The target is the DNA-directed RNA polymerase sigma-70 factor from Psychroflexus, possibly just one domain of it.

Target sequence: MNKLNFEHIYQTYQDQIYRLCLGYFAGNSDLAKDTCQEVFIKVWQYLDRFKGDAKVSTWIYRIAVNTCINVLRKSKITHKTLSLKEDFLAEEETLNTEDQLQAMYNCIAQLRPKDRSVILLVLEQKPYEEISLIMGISENNLRVRIHRIKDKLSKCVTS

Starting minibinder sequence: QKLYFLIFYFLYQLFFNFLKFLSKSDDDDDDDDDDDDDKDEKFQEALKKAKKKFEEMVEKASKSEDEEEVMEKLRKFVNKAMKDLIKLL

Modelled complex:
């Protein structure tokens, strides 16, 4: 694979990965943009190592999920996990607490990082088989998680 | 500003997918549409209408110079649409 294939990959996936990052960081557009750039830097760096044993989309989403989790983990390591959680939800200037969109992100942000990744991939309308491959869990495990996530989000949004 | 507009568009598309996700019963994805009653049909029809009107407002907004007013109208529409759709859940 070469640099010409990277440009095609970037044009094909940039919007999807950016939207994933926006959902992961509760609409924080600066953090989402920086993380999305980090994802594609890694894609560019590792493209010649990609053996084609998985779909390109699955491979890119694995990089994206891992990168988003690492960004979240680094923020917790700095200190004050409760404060950092509030920082990740949104900048107050970008969203407010009366917005229904903010309410959705607040509910998603209460999920553990792995479950947050699962719901965001579901919302990207990925088939469960592909989500299973991206997350490295069985389809049965995935269905149980999705059921639990749905119950939790429904209660959070309607309360 | 076109960047803010694209960000809003992405976020509200995610929001509509979220509402659709919440509207499905636990076993619906397998197939057997139980077609149980008018509630599910009313929700899907309301969701389709809201999404269509949102896309029409976005199209008009892309041509308008008064970005702040258009964004406020979009925000109000989505908030009202969500409240109405939650009542149907």
């Amino acid at each position: 694979m070469n640099k010409l294939n990277f440009e095609h990959i970037y044009q094909t996936y940039q919007d999807q990965i950016y939207r994933l990052c926006l959902g992961y960081f509760a609409g924080n557009s600066d953090l989402a943009k920086d993380t999305c750039q980090e994802v594609f830097i890694k894609v560019w760096q590792y493209l010649d190592r990609f053996k084609g044993d998985a779909k390109v989309s699955t491979w890119i989403y694995r990089i994206a999920v891992n990168t988003c989790i690492n960004v979240l983990r680094k923020s917790k390591i700095t200190h004050k996990t409760l404060s950092l959680k509030e920082d990740f939800l949104a900048e107050e200037e970008t969203l407010n607490t009366e917005d229904q969109l903010q309410a959705m992100y607040n509910c998603i942000a209460q999920l553990r990082p792995k479950d947050r990744s699962v719901i965001l991939l579901v919302l990207e309308q990925k088939p469960y088989e592909e989500i299973s491959l991206i997350m490295g869990i069985s389809e049965n495990n995935l269905r149980v998680r999705i059921h639990r996530i749905k119950d939790k989000l429904s209660k959070c949004v309607t309360s | 500003q076109k960047l803010y507009f694209l960000i809003f568009y992405f976020l509200y598309q995610l929001f509509f997918n979220f509402l659709k996700f919440l509207s499905k019963s636990d076993d619906d994805d397998d197939d057997d549409d139980d077609d149980d009653d008018d509630k599910d049909e009313k929700f899907q029809e309301a969701l389709k209408k809201a999404k269509k009107k949102f896309e029409e407002m976005v199209e008009k907004a892309s041509k308008s110079e008064d970005e702040e007013e258009v964004m406020e109208k979009l925000r109000k529409f989505v908030n009202k649409a969500m409240k109405d759709l939650i009542k149907l859940l």

All structures and binding effects described here are computed predictions, and none was measured.

## Candidate 1

The mutations F15→Y and L22→A both fell in the binder's first helix. F15 had rested against target Q100, L101 and M104, and L22 against target L153, S154 and V157.

This candidate ranked far worse than the start and was dropped. It could not be placed reliably on the target, leaving no contacts to interpret. Burying a hydroxyl at position 15 or losing hydrophobic bulk at 22 could each have been costly.

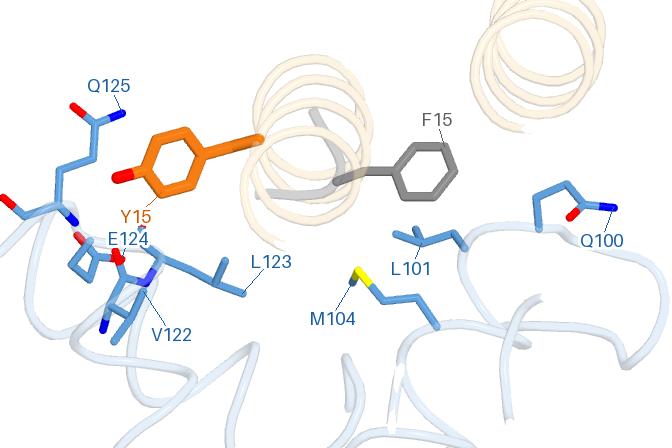
F15→Y is overlaid on the starting pose near target Q100, L101 and M104, with the old side chain gray, the new one orange and target residues blue. Here and below, any dashes link polar atoms that lie close in one sampled model; only those that persist from model to model count as bonds in the text.

## Candidate 2

Again from the start, the binder received F10→Q and S25→P. F10 had lain against target D15, Y18, R19 and L22, while the backbone of S25, in a loop, hydrogen-bonded to target K150.

Computed binding went up, making this the best design so far. Q10 hydrogen-bonded to target R19, and P25 only grazed K150. A flexible polar side chain probably suits the charged D15/R19 patch better than a ring, although proline may also have helped by stiffening the loop.

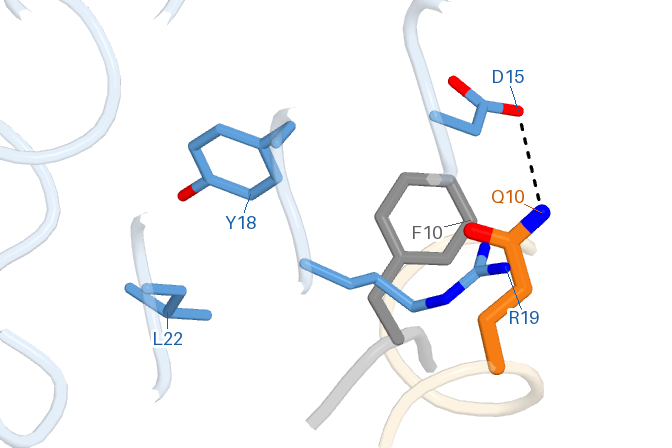
F10→Q is shown with target D15, Y18, R19 and L22.

## Candidate 3

Q10→W replaced the binder's hydrogen-bonding partner for target R19. It came with K76→Y in the third helix, where K76 had no lasting contact with the target.

The pair ranked worse and was discarded. W10 leaned on target D15 and R19 without the hydrogen bond, and Y76 stayed off the interface. A bulky aromatic again seemed ill suited to this charged patch, though an indirect effect of Y76 remained possible.

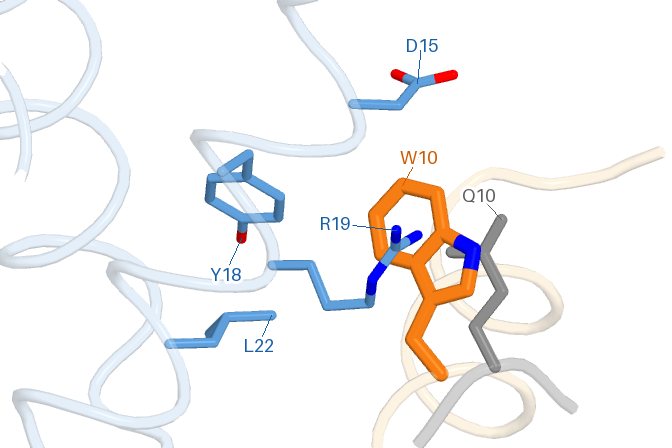
Q10→W is shown with target D15, Y18, R19 and L22.

## Candidate 4

Next came F21→A and L74→F. The binder's F21 had sat among target I119, V122, I146, I149 and K150; L74, in the third helix, was not an interface residue.

Computed binding went down sharply, and neither mutation was kept. A21 merely brushed target L123 and K150, and F74 did not engage the target. Alanine probably left a largely hydrophobic pocket unfilled.

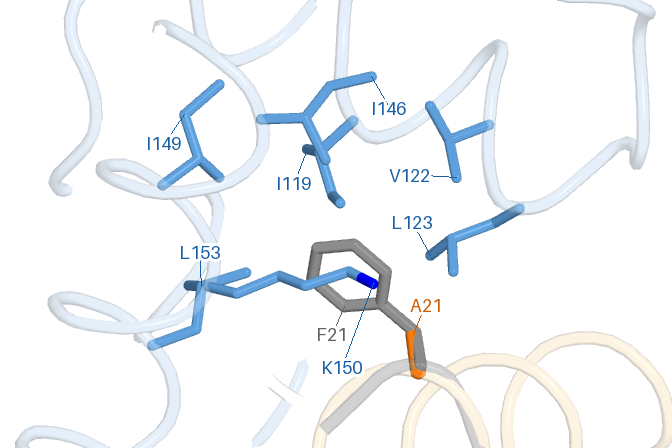
F21→A is shown among target I119, V122, I146, I149 and K150.

## Candidate 5

F18→L and F21→M exchanged two binder rings for aliphatic side chains. F18 had touched target M104, L123, L153 and V157, while F21 occupied the pocket around target I119 and I146.

The result ranked worse and was set aside. L18 reached only target M104 and L123, and M21 only I119 and K150. Hydrophobicity alone appeared insufficient: a broad ring probably spans these sites better, although the loss could not be divided between the positions.

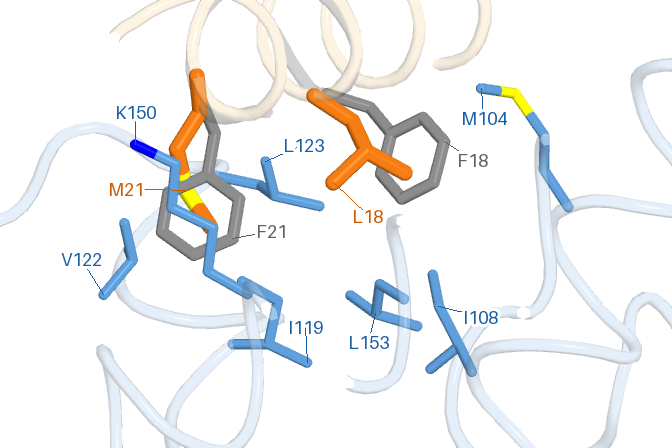
F21→M and F18→L are shown with target M104, I119, L123, K150 and L153.

## Candidate 6

This candidate combined F8→L and M82→A. The binder's F8 had no persistent target contact, and M82, in the third helix, lay against target Q100.

It ranked better and became the best design so far. A82 still touched Q100, L8 stayed off the interface, and binder N79 gained a hydrogen bond to the backbone of target E98. A smaller residue at 82 may have let the third helix settle against the target, but L8 could have contributed too.

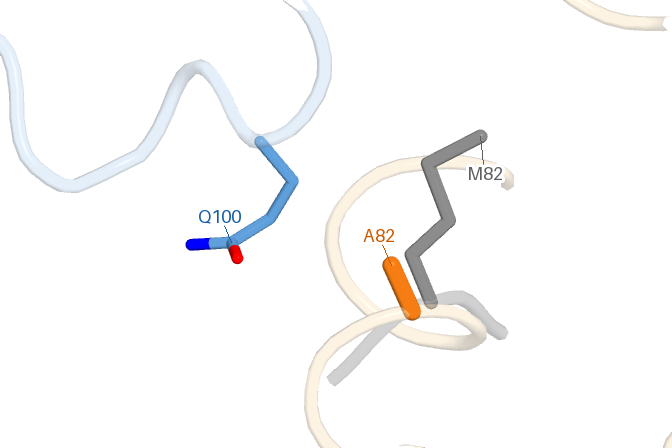
M82→A is shown beside target Q100.

## Candidate 7

The mutations were L14→M, where the binder's leucine met target L123, and I86→T, where its isoleucine met target V157.

Computed binding went down, so both were dropped. M14 touched target Y105 as well as L123, but T86 only skimmed V157 and T158. Binder N17 also lost its hydrogen bond to target Q125. Weaker hydrophobic contact from the smaller, polar threonine was a plausible cause.

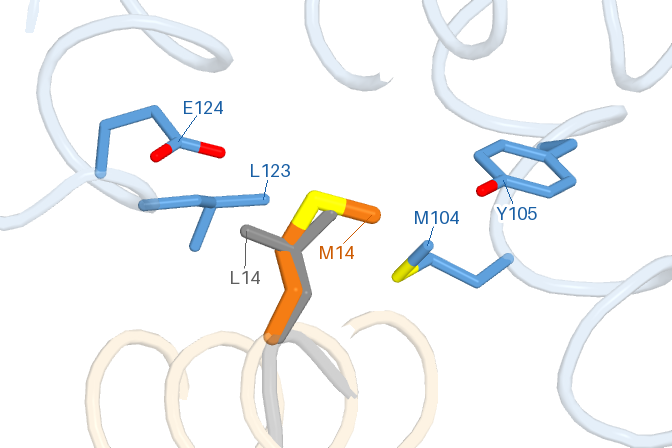
L14→M is shown with target M104, Y105, L123 and E124.

## Candidate 8

Here the binder took Q10→K and F18→Y. Q10 was now hydrogen-bonded to target D15 and R19, and F18 lay against target M104, L123, L153 and V157.

The ranking hardly moved, and the best design so far stood. K10 rested against R19 without the hydrogen bonds, suggesting that those bonds were dispensable. Y18 kept M104, L123 and V157, so retaining a ring may have preserved enough of the fit.

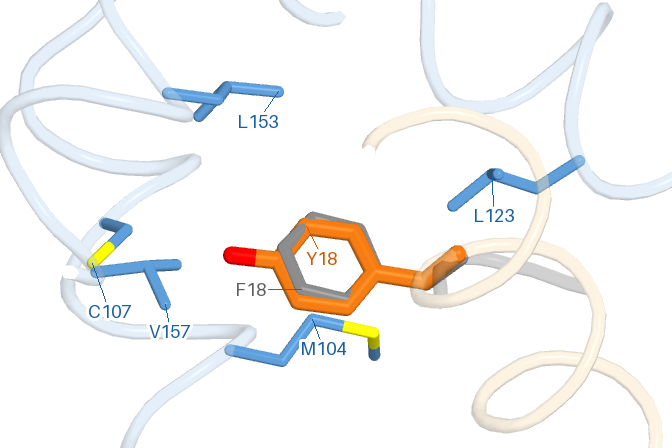
F18→Y is shown with target M104, L123, L153 and V157.

## Candidate 9

F15→L and N17→R altered the middle of the binder's first helix. F15 had contacted target Q100, L101 and M104. N17 had touched target L123 and Q125, hydrogen-bonding to Q125 and to the backbone of L123.

Computed binding went up, and both mutations entered the best design so far. Each new residue kept its predecessor's partners, while binder L14 gained contact with target M104 and binder F18 with target I108. Binder N79 lost its bond to target E98. The first helix may have seated more snugly, but neither mutation could be credited alone.

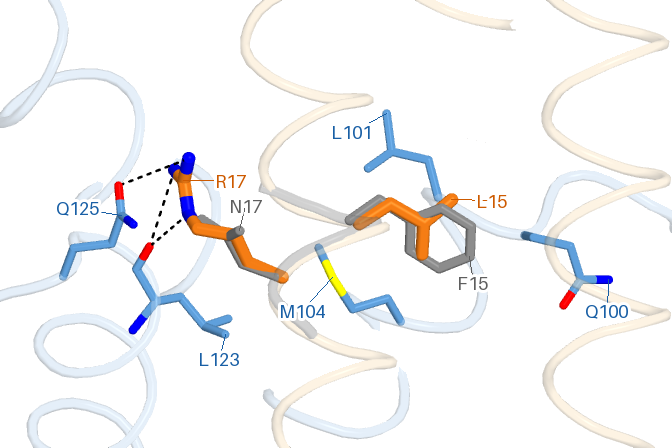
F15→L and N17→R are shown with target Q100, L101, M104, L123 and Q125.

## Candidate 10

L11→E put a charge where the binder had touched target R19, L22 and L101. Its companion, K48→R, lay in the second helix, off the interface.

Computed binding was essentially unchanged, and neither was adopted. E11 kept L22 and L101 and hydrogen-bonded to target Y105, while binder Q10 lost its bond to target D15. R48 found no partner. The new polar contact may have offset the cost of replacing leucine.

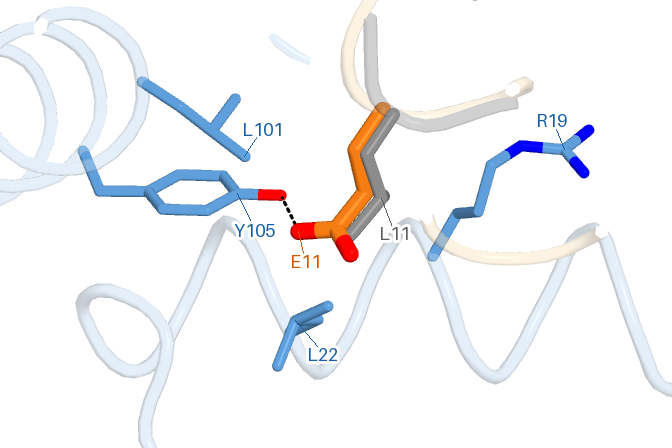
L11→E is shown with target R19, L22, L101 and Y105.

## Candidate 11

Q13→M in the binder's first helix was paired with E72→K in the third. Neither original residue held a contact with the target.

The candidate ranked about the same and was not kept. Both replacements stayed off the interface, which probably explains the indifference. The bond from binder Q10 to target D15 disappeared, again at no evident cost.

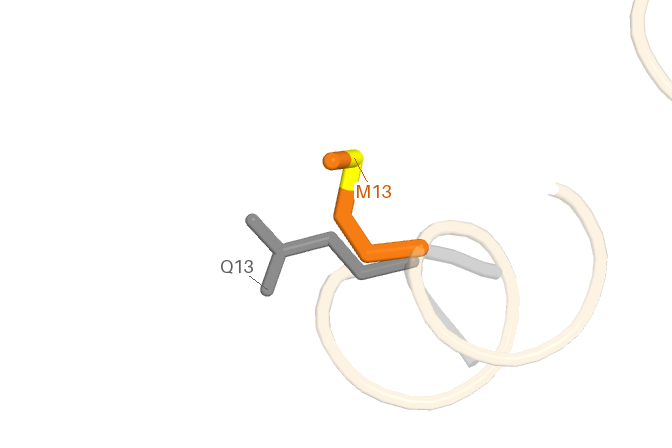
Q13→M is shown with no target residue near enough to draw.

## Candidate 12

L6→N, in the first helix, and E65→D, in a loop, changed two more binder residues without regular target partners.

Computed binding held level, leaving the best design so far in place. Neither new residue engaged the target, although binder I7 gained contact with target Y18. That peripheral contact apparently mattered little.

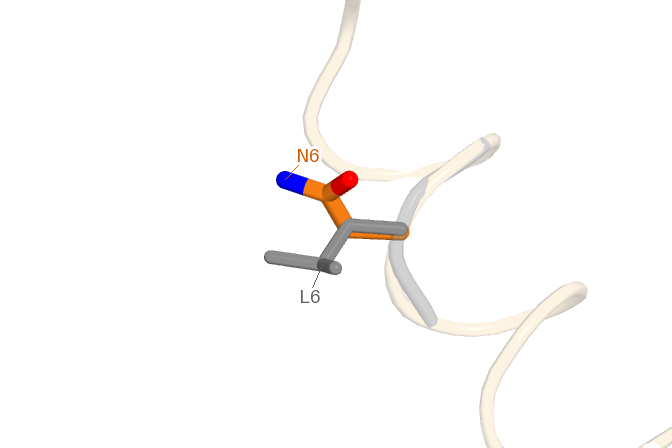
L6→N is shown with no target residue in drawing range.

## Candidate 13

L11→E returned, this time with L14→T. The binder's L11 had touched target R19, L22 and L101, and its L14 target M104 and L123.

There was no clear change in rank, and both leucines stayed. E11 again hydrogen-bonded to target Y105, and T14 kept both of leucine's partners. These positions seemed able to accept polar side chains that maintained the main contacts.

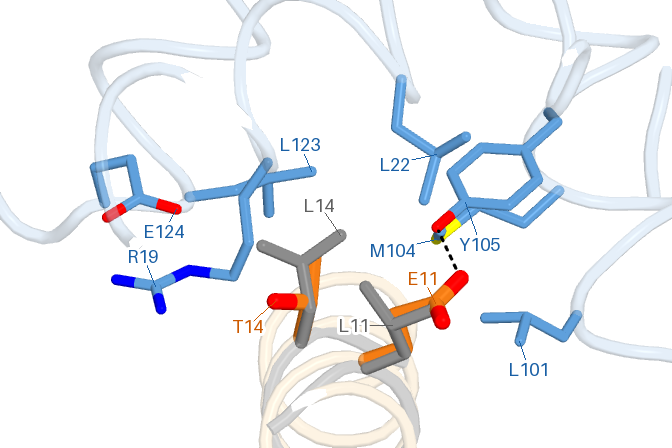
L11→E and L14→T are shown with target L22, L101, M104, Y105 and L123.

## Candidate 14

The binder received L3→H near its N-terminus and E69→K in its third helix. Neither site had been in sustained contact with the target.

Computed binding stayed about where it was, so neither was carried forward. H3 came lightly against target D15, and K69 remained uninvolved. Such a glancing contact was probably too small to matter.

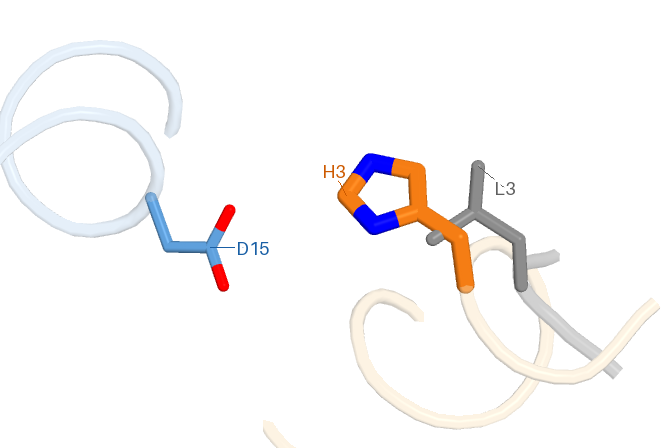
L3→H is shown near target D15.

## Candidate 15

Q10→R was combined with L14→M. The binder's Q10 had hydrogen-bonded to target D15 and R19, and L14 had rested on target M104 and L123.

This candidate ranked level with the best design so far and did not replace it. R10 lay against R19 despite their like charges, and M14 kept leucine's partners. Methionine's apparent harmlessness here pointed to I86→T as the likelier problem in candidate 7.

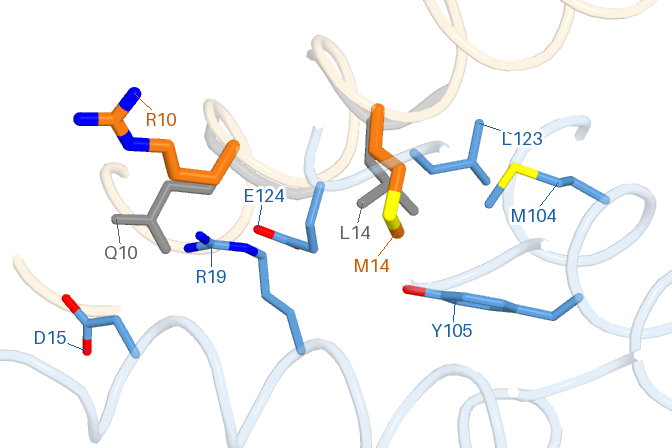
L14→M and Q10→R are shown with target D15, R19, M104 and L123.

## Candidate 16

N79→K and A82→M both lay in the binder's third helix. Both original residues touched target Q100, and N79 also hydrogen-bonded to its backbone.

Computed binding went down, and the pair was rejected. K79 lost that bond and scarcely reached Q100, while M82 still touched it. A salt bridge to target E98 shifted from binder K83 to binder R75, and binder Y4 and L8 also met E98. Longer side chains may have displaced the helix, consistent with candidate 6, though the lost backbone bond could equally be responsible.

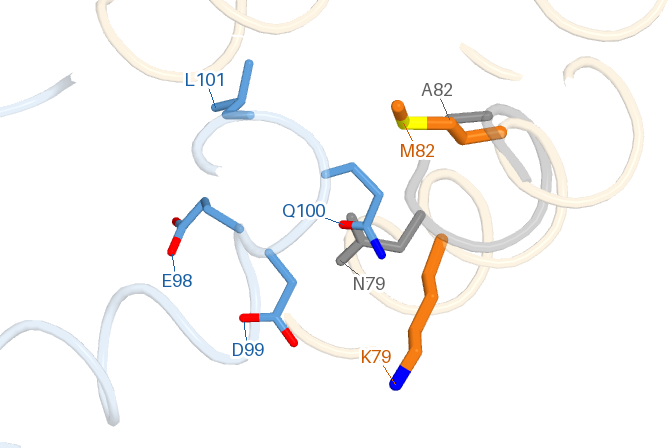
N79→K and A82→M are shown with target E98, D99, Q100 and L101.

## Candidate 17

I7→M changed a binder residue that just brushed target Y18. E45→K changed one in the second helix, clear of the interface.

The ranking was much the same, and neither was retained. M7 made fuller contact with Y18, while K45 made none. As in candidate 12, extra contact at this edge seemed to add little.

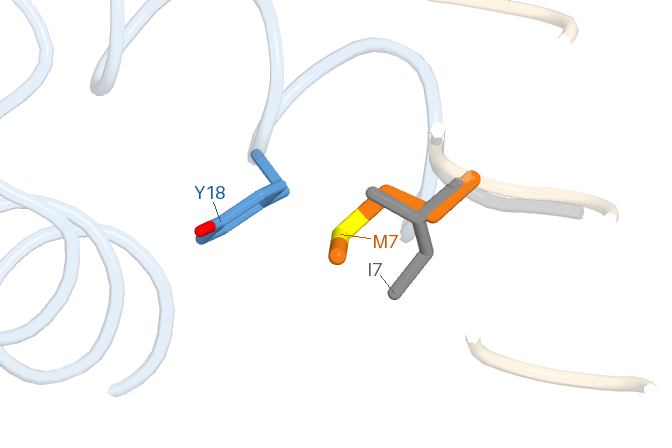
I7→M is shown beside target Y18.

## Candidate 18

The mutations were F21→Y and D26→N. The binder's F21 sat against target I119, V122, I146 and K150. Its loop residue D26 hydrogen-bonded to target H147 and formed a salt bridge with K150.

Computed binding showed no real change, and neither was adopted. Y21 lost V122 but stayed in the pocket, hydrogen-bonding to the backbone of target I146 and K150. N26 kept the H147 bond without the salt bridge. The pocket seemed to accept either ring, although gains and losses might have cancelled.

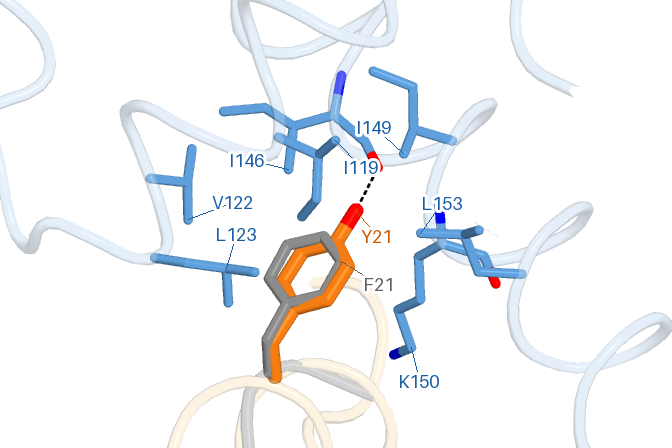
F21→Y is shown among target I119, V122, I146 and K150.

## The final design

Candidate 9 was the best overall, carrying F8→L, F10→Q, F15→L, N17→R, S25→P and M82→A. It ranked far better than the start, and its interface was predicted with confidence.

Final sequence: QKLYFLILYQLYQLLFRFLKFLSKPDDDDDDDDDDDDDKDEKFQEALKKAKKKFEEMVEKASKSEDEEEVMEKLRKFVNKAAKDLIKLL

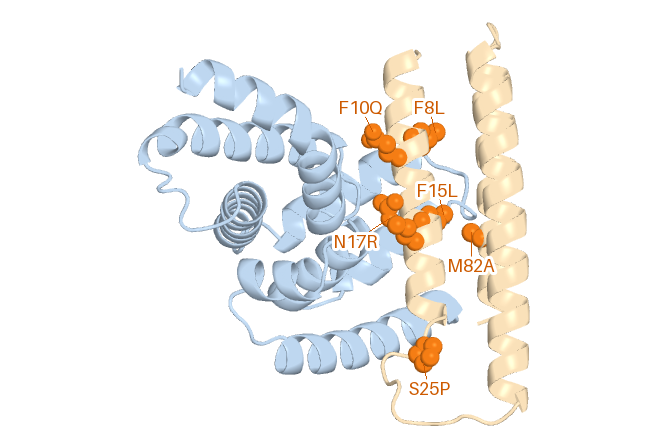
The final complex is shown with the target pale blue, the binder pale orange and the side chains that differ from the start as orange spheres.

## What this target wants

The predictions favor a binder helix with a hydrophobic face anchored by aromatic rings. Binder position 21 fills the pocket at target I119, V122 and I146, and position 18 spans target M104, I108, L123, L153 and V157. Phenylalanine or tyrosine served at each, whereas candidates with smaller or aliphatic replacements ranked worse. Leucines at 15 and 22 complete this face, and the combination of Y15 and A22 is best avoided.

Around that core, the predictions favor a flexible polar residue at binder position 10, facing target D15 and R19, over a bulky aromatic. Arginine at 17 belonged to an improved pair and bonded to target Q125 and the L123 backbone. The binder loop at 24–26, with proline at 25, meets target H147 and K150. Positions 11 and 14 were tolerant.

In the binder's third helix, the predictions favor asparagine at 79 and a small residue at 82 beside target Q100, with a hydrophobic residue at 86 against target V157. Lengthening 79 and 82 together or making 86 polar looks unfavorable. Because mutations always came in pairs, each of these preferences remains an inference.